The target was an Fe2+/Zn2+ uptake regulation protein from the cyanobacterial order Nostocales. The site lay in its N-terminal portion, on a surface of helices and loops, which a 92-residue minibinder met with its first and third helices. All complexes here were modelled, and every binding outcome is a prediction drawn from those models, not a measurement.

Target sequence: MKKQASEIVQILKSKGLRVTPQRFAVYSNLLNRQDHPTAEQILISLNQDSPTSSQATIYSSLQALRDVGLVREVLLDEGVCRYDANIASHHHFRCNKCGSIEDIDWQQVEGISFKGLRSGLTVDNYELTVRGVCDSCQN

Starting binder: PSEAEMLMEIFDMMMEQLKEMFPGVPPENAELFMEQFEELMQEFEEHMQLVQRIEESEEEDEDDEELFDDAFEELIDVFEEVEEKIEKLLQQ

Predicted structure:
């Protein structure tokens, strides 16, 4: 269900953020998608035709949203930062052929063991990236 | 996007929310609902005029972004007041 404009305003305010047009637009865009876009893909989506505003402003908005816990970075490919408004713990599937990214619910992966970690470590959370070939890319 | 296109998209979301609230407004309160709708439209038009002046400027000014953000906060304040008043119309 799509979040209402007033809900987005209240969420931003509840985290202590000034509600600016860029922050509203970026957060709203991320809430309505599951493809884990890059900053450039967010900018293109907001423009509908071509980028016309500063990418620095988009990055600034993403940083502000990340700093308050509304958006997180997803590092699935080397050197490429992607963003997700779904901050609940979950895993990802990445297709090696088309590059599509699909969320995997945390409970769908069971039986993970950390016995091989050195004894001085405390594990608070983990996330998996599962790589393979999606059904669309199979013959 | 241009600031004007971004503002329009955000305003469309506000208006869609208000339109979704209208079916719950008793018929005797429909005129009061429309008055709130018009108040938000007026504030949006004022904000859009500011945005268009900033976009038509040949010189970028760092103070322009702050003016845009300040005007947007005023639009948000009006939107919240409008929504609150309409919520009261739904409960009466």
């Amino acid at each position: 269900m799509k979040k209402q404009a007033s809900e987005i305003v209240q969420i931003l305010k509840s985290k202590g953020l000034r509600v600016t047009p860029q922050r509203f637009a970026v957060y709203s865009n991320l809430l309505n998608r599951q493809d884990h876009p890059t900053a450039e893909q967010i900018l293109i989506s907001l423009n509908q035709d071509s980028p016309t505003s500063s990418q620095a402003t988009i990055y600034s908005s993403l940083q502000a949203l990340r700093d308050v816990g509304l958006v997180r970075e997803v590092l699935l490919d080397e050197g490429v930062c992607r963003y997700d408004a779904n901050i609940a713990s979950h895993h990802h599937f990445r297709c090696n052929k088309c590059g599509s990214i699909e969320d995997i619910d945390w409970q769908q992966v069971e039986g993970i063991s950390f016995k091989g970690l050195r004894s001085g470590l405390t594990v608070d959370n983990y996330e998996l990236t599962v790589r393979g070939v999606c059904d669309s890319c199979q013959n | 996007p241009s600031e004007a296109e971004m503002l329009m998209e955000i305003f469309d979301m506000m208006m869609e929310q208000l339109k979704e609230m209208f079916p719950g407004v008793p018929p005797e309160n429909a005129e009061l609902f429309m008055e709130q709708f018009e108040e938000l439209m007026q504030e949006f038009e004022e904000h859009m005029q500011l945005v268009q002046r900033i976009e038509e400027s040949e010189e970028e000014d760092e103070d322009d972004e702050e003016l845009f953000d300040d005007a947007f906060e005023e639009l948000i304040d009006v939107f919240e007041e409008v929504e609150e008043k309409i919520e009261k119309l739904l409960q009466q």

At the outset, the binder's M6, I10, M13, F72, I76 and F79 covered a largely nonpolar patch including the target's A5, V9, V19, P21 and F24. Around it, binder Q17 and E20 hydrogen-bonded near the target's N-terminus, while binder E66, D70 and E73 formed salt bridges with target R18. A script chose the mutations, all of them in the binder, and each mutant was built on and compared with the best design so far.

The first mutant, Q17M with E66I and E80R, came out far behind in the prediction. No reliable complex emerged. The original residues had hydrogen-bonded to the target's A5, S6 and Q10 and paired with its R18 and K13. Methionine and isoleucine cannot replace such bonds, and arginine might repel that lysine, but no single mutation could be blamed.

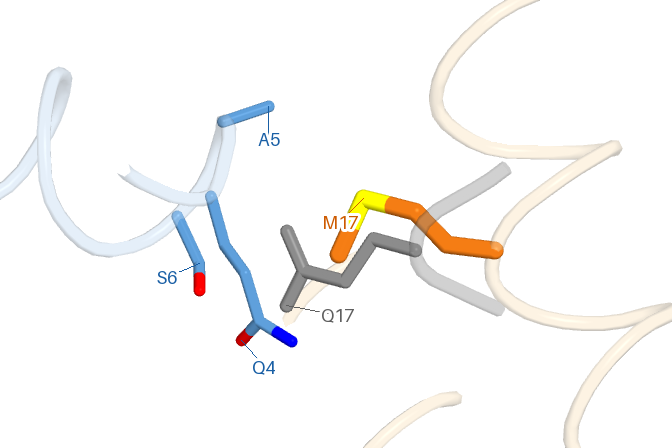
Q17M beside target Q4, A5 and S6, with the old side chain in gray, the new one in orange and the target's residues in blue. The close-ups each come from a single predicted structure, whose polar contacts are dashed; the description keeps to bonds found in a majority of the models.

With D69K, predicted affinity decreased sharply. The aspartate had rested against target R18 and T20, whereas the lysine mutant had no dependable placement. A positive charge beside the arginine, among the binder's acidic partners for it, was the likely problem.

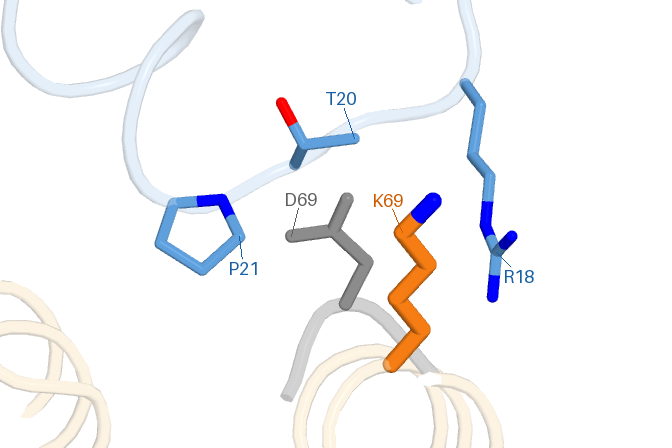
D69K with target R18, T20 and P21.

Q17N ranked lower. Asparagine still bonded to target S6 and the backbone of A5, and now leaned on A5 as well as Q4, but the hydrogen bond to the S6 backbone was gone. The shorter amide may have had trouble reaching every partner in this setting, and the starting design remained the best so far.

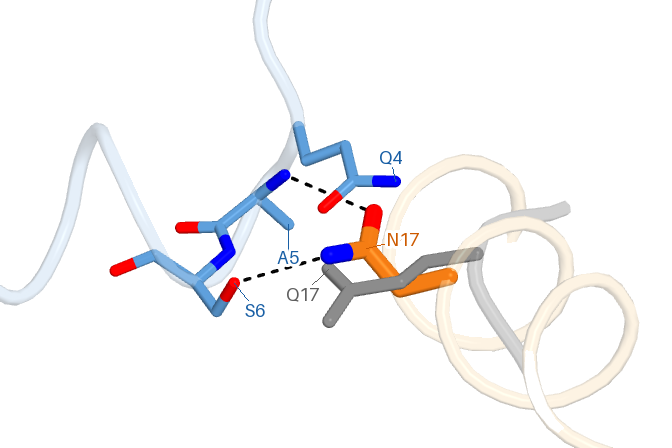
Q17N next to target Q4, A5 and S6.

S2P made the modelled interaction stronger. Serine had only grazed target N47, while proline settled against T52. Proline suits the beginning of a helix, and its ring probably offered a useful nonpolar surface to the threonine. S2P was carried forward.

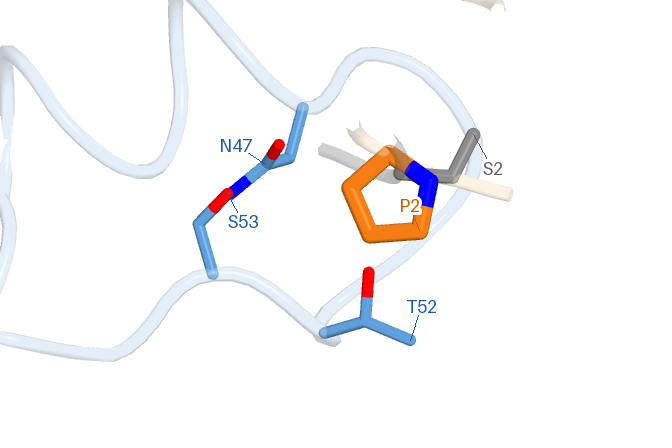
S2P near target N47, T52 and S53.

Pairing I10F with F79Y produced a much weaker modelled interaction. Isoleucine had fitted against target P21 and F24, and phenylalanine against A5 and S6. The mutant could not be placed with confidence, perhaps because one or both larger side chains crowded the patch.

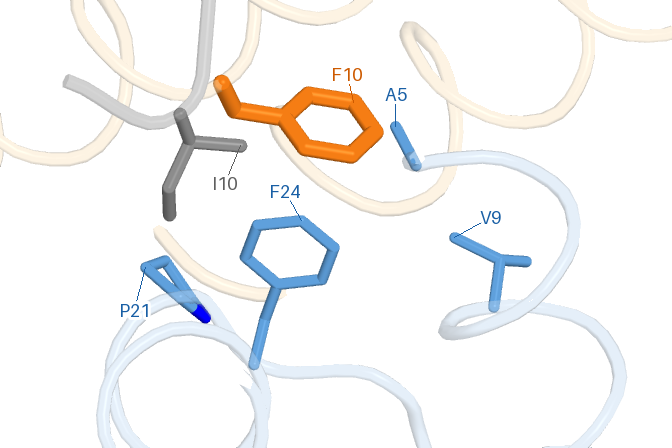
I10F among target A5, V9, P21 and F24.

The combination of P2I, D70R and E80T ranked far lower. It gave no trustworthy complex, having replaced the proline on target T52 and the acids that paired with target R18 and K13. Turning a partner of R18 into another arginine was a plausible cause, though it was not tested alone.

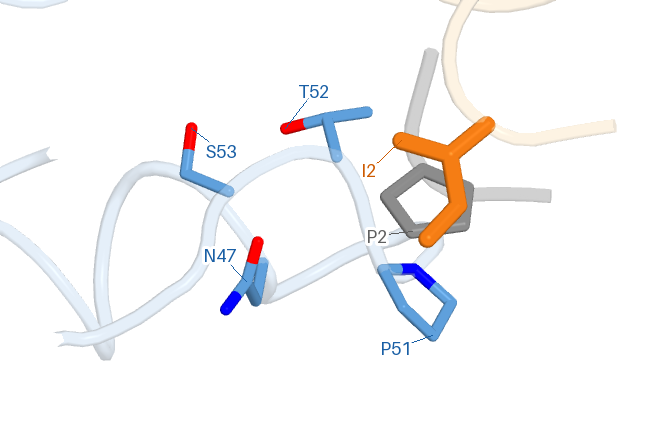
P2I with target N47, P51, T52 and S53.

For E9Q, E20K and F72H together, predicted affinity decreased steeply. Binder E9 had made no stable contact, but E20 had hydrogen-bonded to target Q4, and F72 had spanned target V19, T20 and P21. The binding mode became uncertain. A smaller, more polar ring on that patch may have been costly, as may the charge reversal.

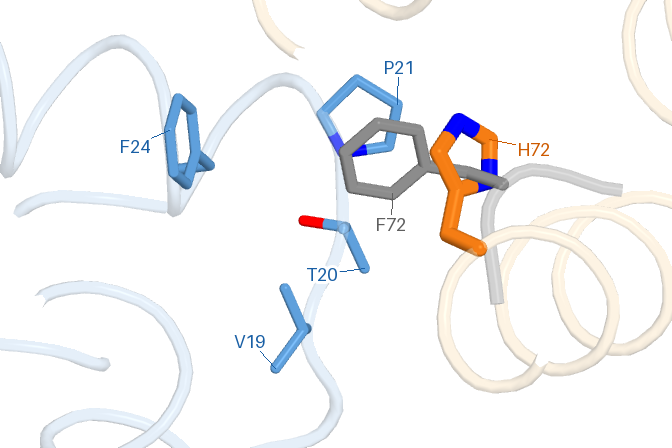
F72H facing target V19, T20, P21 and F24.

D69T with E73Q fell well behind in the prediction. Binder D69 had lain against target T20, and E73 had both packed and paired with R18. The model found no convincing arrangement for the mutant, possibly because neutral glutamine could not keep the salt bridge. Threonine, a poor helix former, may also have contributed.

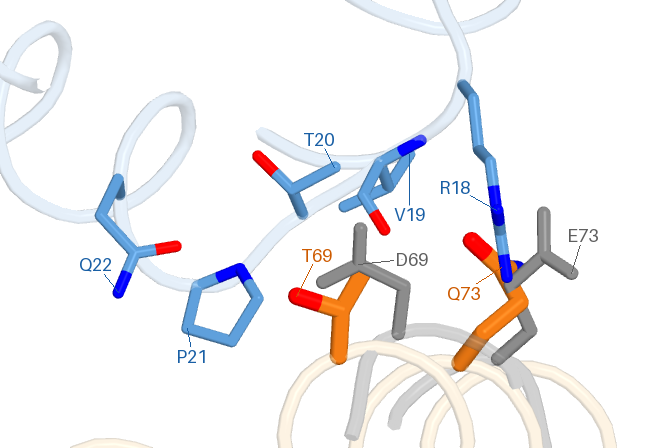
D69T and E73Q alongside target R18, V19, T20, P21 and Q22.

F68Y with E83V came out ahead in the prediction. Valine traded the glutamate's hydrogen bond to target S6 for packing on the same residue, and binder E80 gained packing against target K13. Neither ring at position 68 held a consistent contact in this comparison. The contacts pointed toward the valine without proving it responsible, and both mutations were kept.

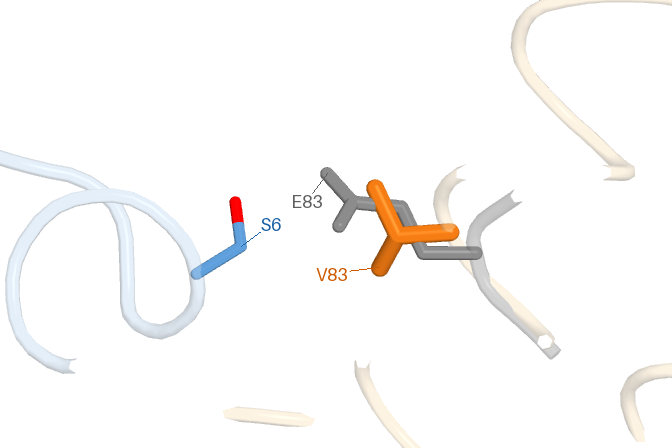
E83V beside target S6.

When M6L, D69L and E80L were made together, predicted affinity increased. Binder L6 kept methionine's contacts with target P21, Q22 and T52 but not A25, while L69 reached target R18 as well as T20. L80 gave up the salt bridge to target K13 and lay across S6, V9, Q10 and K13. Elsewhere, binder E5 gained packing and a hydrogen bond with target S50, and binder M13 left target S28.

Arginine and lysine have hydrocarbon stems that leucine can cover, so broader nonpolar packing may have outweighed the lost charge pair. The credit could not be divided, and this triple mutant became the best design so far.

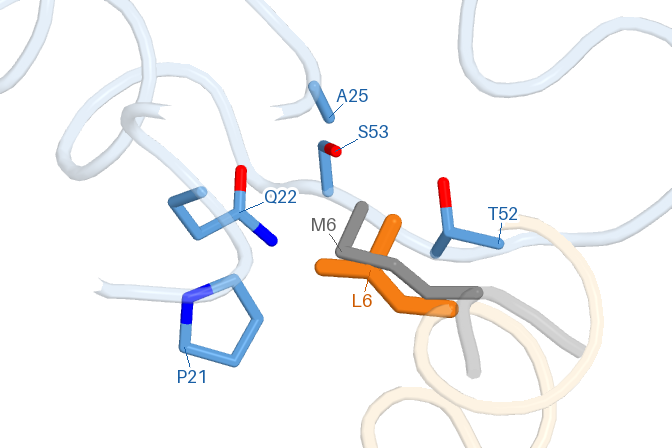
M6L with target P21, Q22, A25, T52 and S53.

L6H, Q17H and E73V left the modelled interaction far weaker. Binder H6 moved off target P21, Q22 and T52 to touch A25 and L46 and hydrogen-bond with S53. H17 kept a bond to the target's S6 backbone but lost the rest of glutamine's hydrogen bonds, and V73 merely brushed target R18 and V19, with no salt bridge. The new contacts, including binder E5 on target T52, apparently fell short of covering these losses.

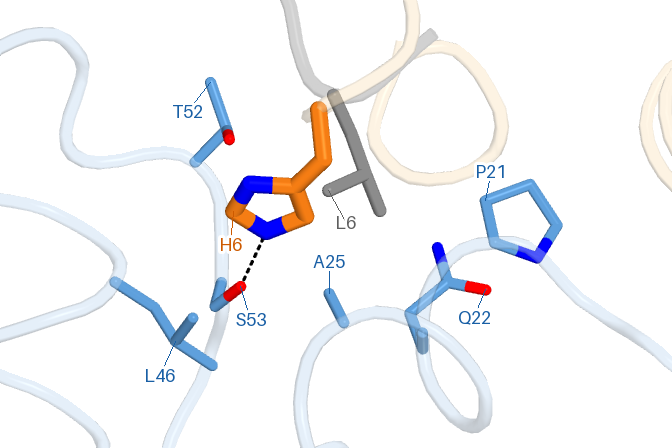
L6H amid target P21, Q22, A25, L46, T52 and S53.

M8Q left predicted affinity essentially unchanged. Neither side chain engaged the target consistently, which probably explained the indifference, and the mutation was not kept.

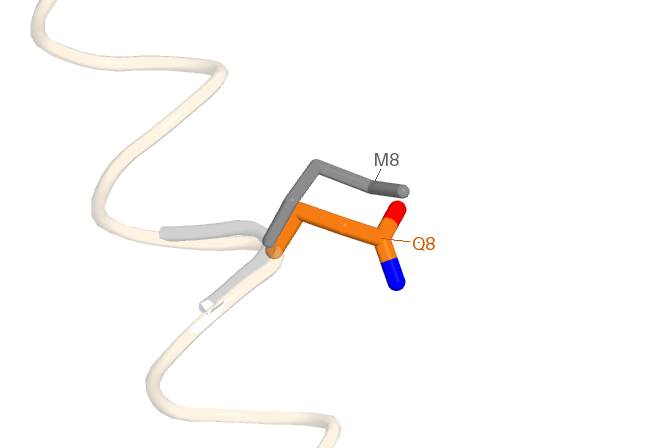
M8Q, with no target residue near enough to be drawn.

A mutant carrying E62A, I76V and L80T ranked about level with the best design so far. Position 62 stayed out of contact, and valine preserved isoleucine's packing on target V9 and V19. Threonine only skimmed target V9 and K13, so much of the leucine's contact vanished without an evident net cost. The contacts did not explain why, but the result cautioned against crediting L80 for the earlier gain. None of these mutations was adopted.

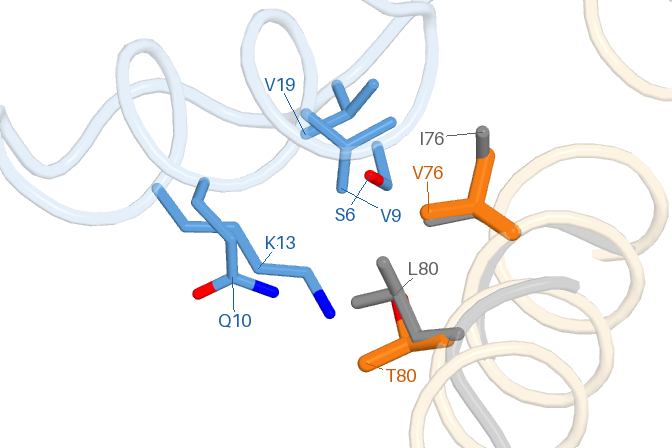
I76V and L80T against target S6, V9, Q10, K13 and V19.

Q17N with E20N came out roughly even in the prediction. This time binder N17 held all of glutamine's hydrogen bonds, including the one to the target's S6 backbone, while N20 bonded to and packed against target Q4. Binder P2 and L7 picked up target P51 and P21, respectively, and binder E5 lost its packing on S50. Set beside Q17N alone, this suggested that the intact bonding pattern mattered more than amide length, although the background had also changed. The pair was left out.

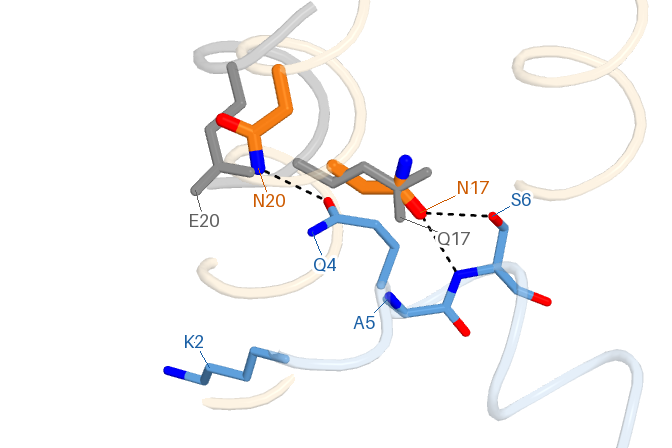
Q17N and E20N near target K2, Q4, A5 and S6.

F72L combined with E73W decreased predicted affinity by a wide margin. It removed both the ring over target V19, T20 and P21 and a salt bridge to R18, and no credible complex remained. Either loss, or the bulk of tryptophan, could have been responsible.

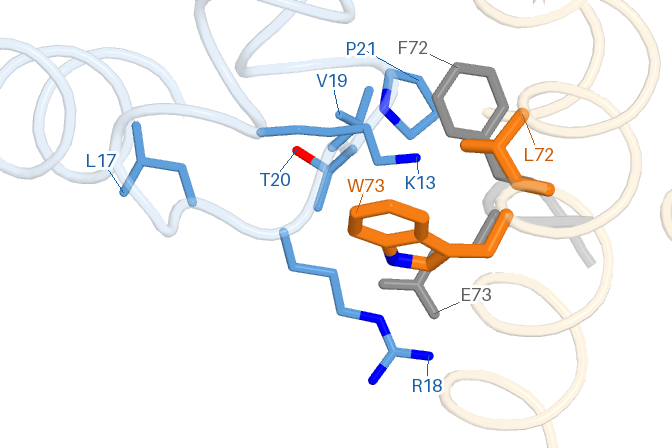
E73W and F72L with target K13, L17, R18, V19, T20 and P21.

After P2Y and D77W, the modelled interaction was about as strong as before. Tyrosine kept proline's contact with target T52 and added P51, while tryptophan made no lasting contact where aspartate had grazed target K13. Position 2 thus seemed to accept either ring, and neither mutation was retained.

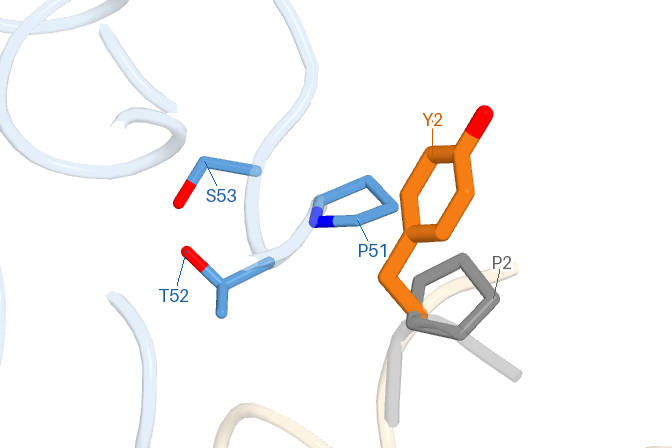
P2Y beside target P51, T52 and S53.

The best design overall carried S2P, M6L, F68Y, D69L, E80L and E83V. It ranked far higher than the start and had a confidently predicted interface, in which binder Y68 did touch target P21 and binder E16 paired with target K2.

Final binder: PPEAELLMEIFDMMMEQLKEMFPGVPPENAELFMEQFEELMQEFEEHMQLVQRIEESEEEDEDDEELYLDAFEELIDVFLEVVEKIEKLLQQ

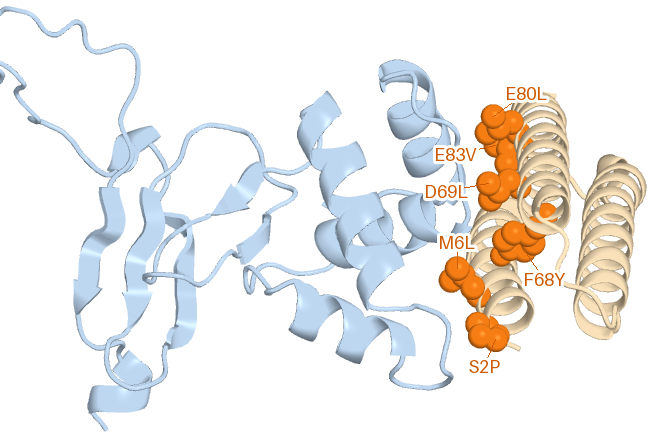
The whole final complex, with the target in pale blue, the binder in pale orange and the side chains that differ from the start as orange spheres.

The predictions favored a closely fitted nonpolar centre: binder L6, I10, M13 and F72 over the target's V19, T20, P21, Q22 and F24, isoleucine or valine at binder 76 on target V9 and V19, and F79 on target A5 and S6. Mutants that enlarged positions 10 and 79, put histidine at 6 or replaced F72 all fared badly, though each carried more than one mutation.

Around target R18, the models favored acids at binder 66, 70 and 73, with leucine accepted at 69. Every mutant lacking one of those acids fell far behind, always alongside other changes, and the clearest thing to avoid was lysine at 69, which was damaging by itself. At the target's N-terminus, they favored an amide at binder 17 that reached the backbones of both A5 and S6, with a partner for target Q4 at binder 20.

At the edges, the predictions favored proline over serine at binder 2, against target T52, and tolerated tyrosine there. Leucine at binder 80 and valine at 83 belonged to improved combinations, suggesting that packing could replace polar bonds near target S6 and K13. Changes at binder 8, 62 and 77, which had little or no contact with the target, brought no predicted gain in the mutants tried.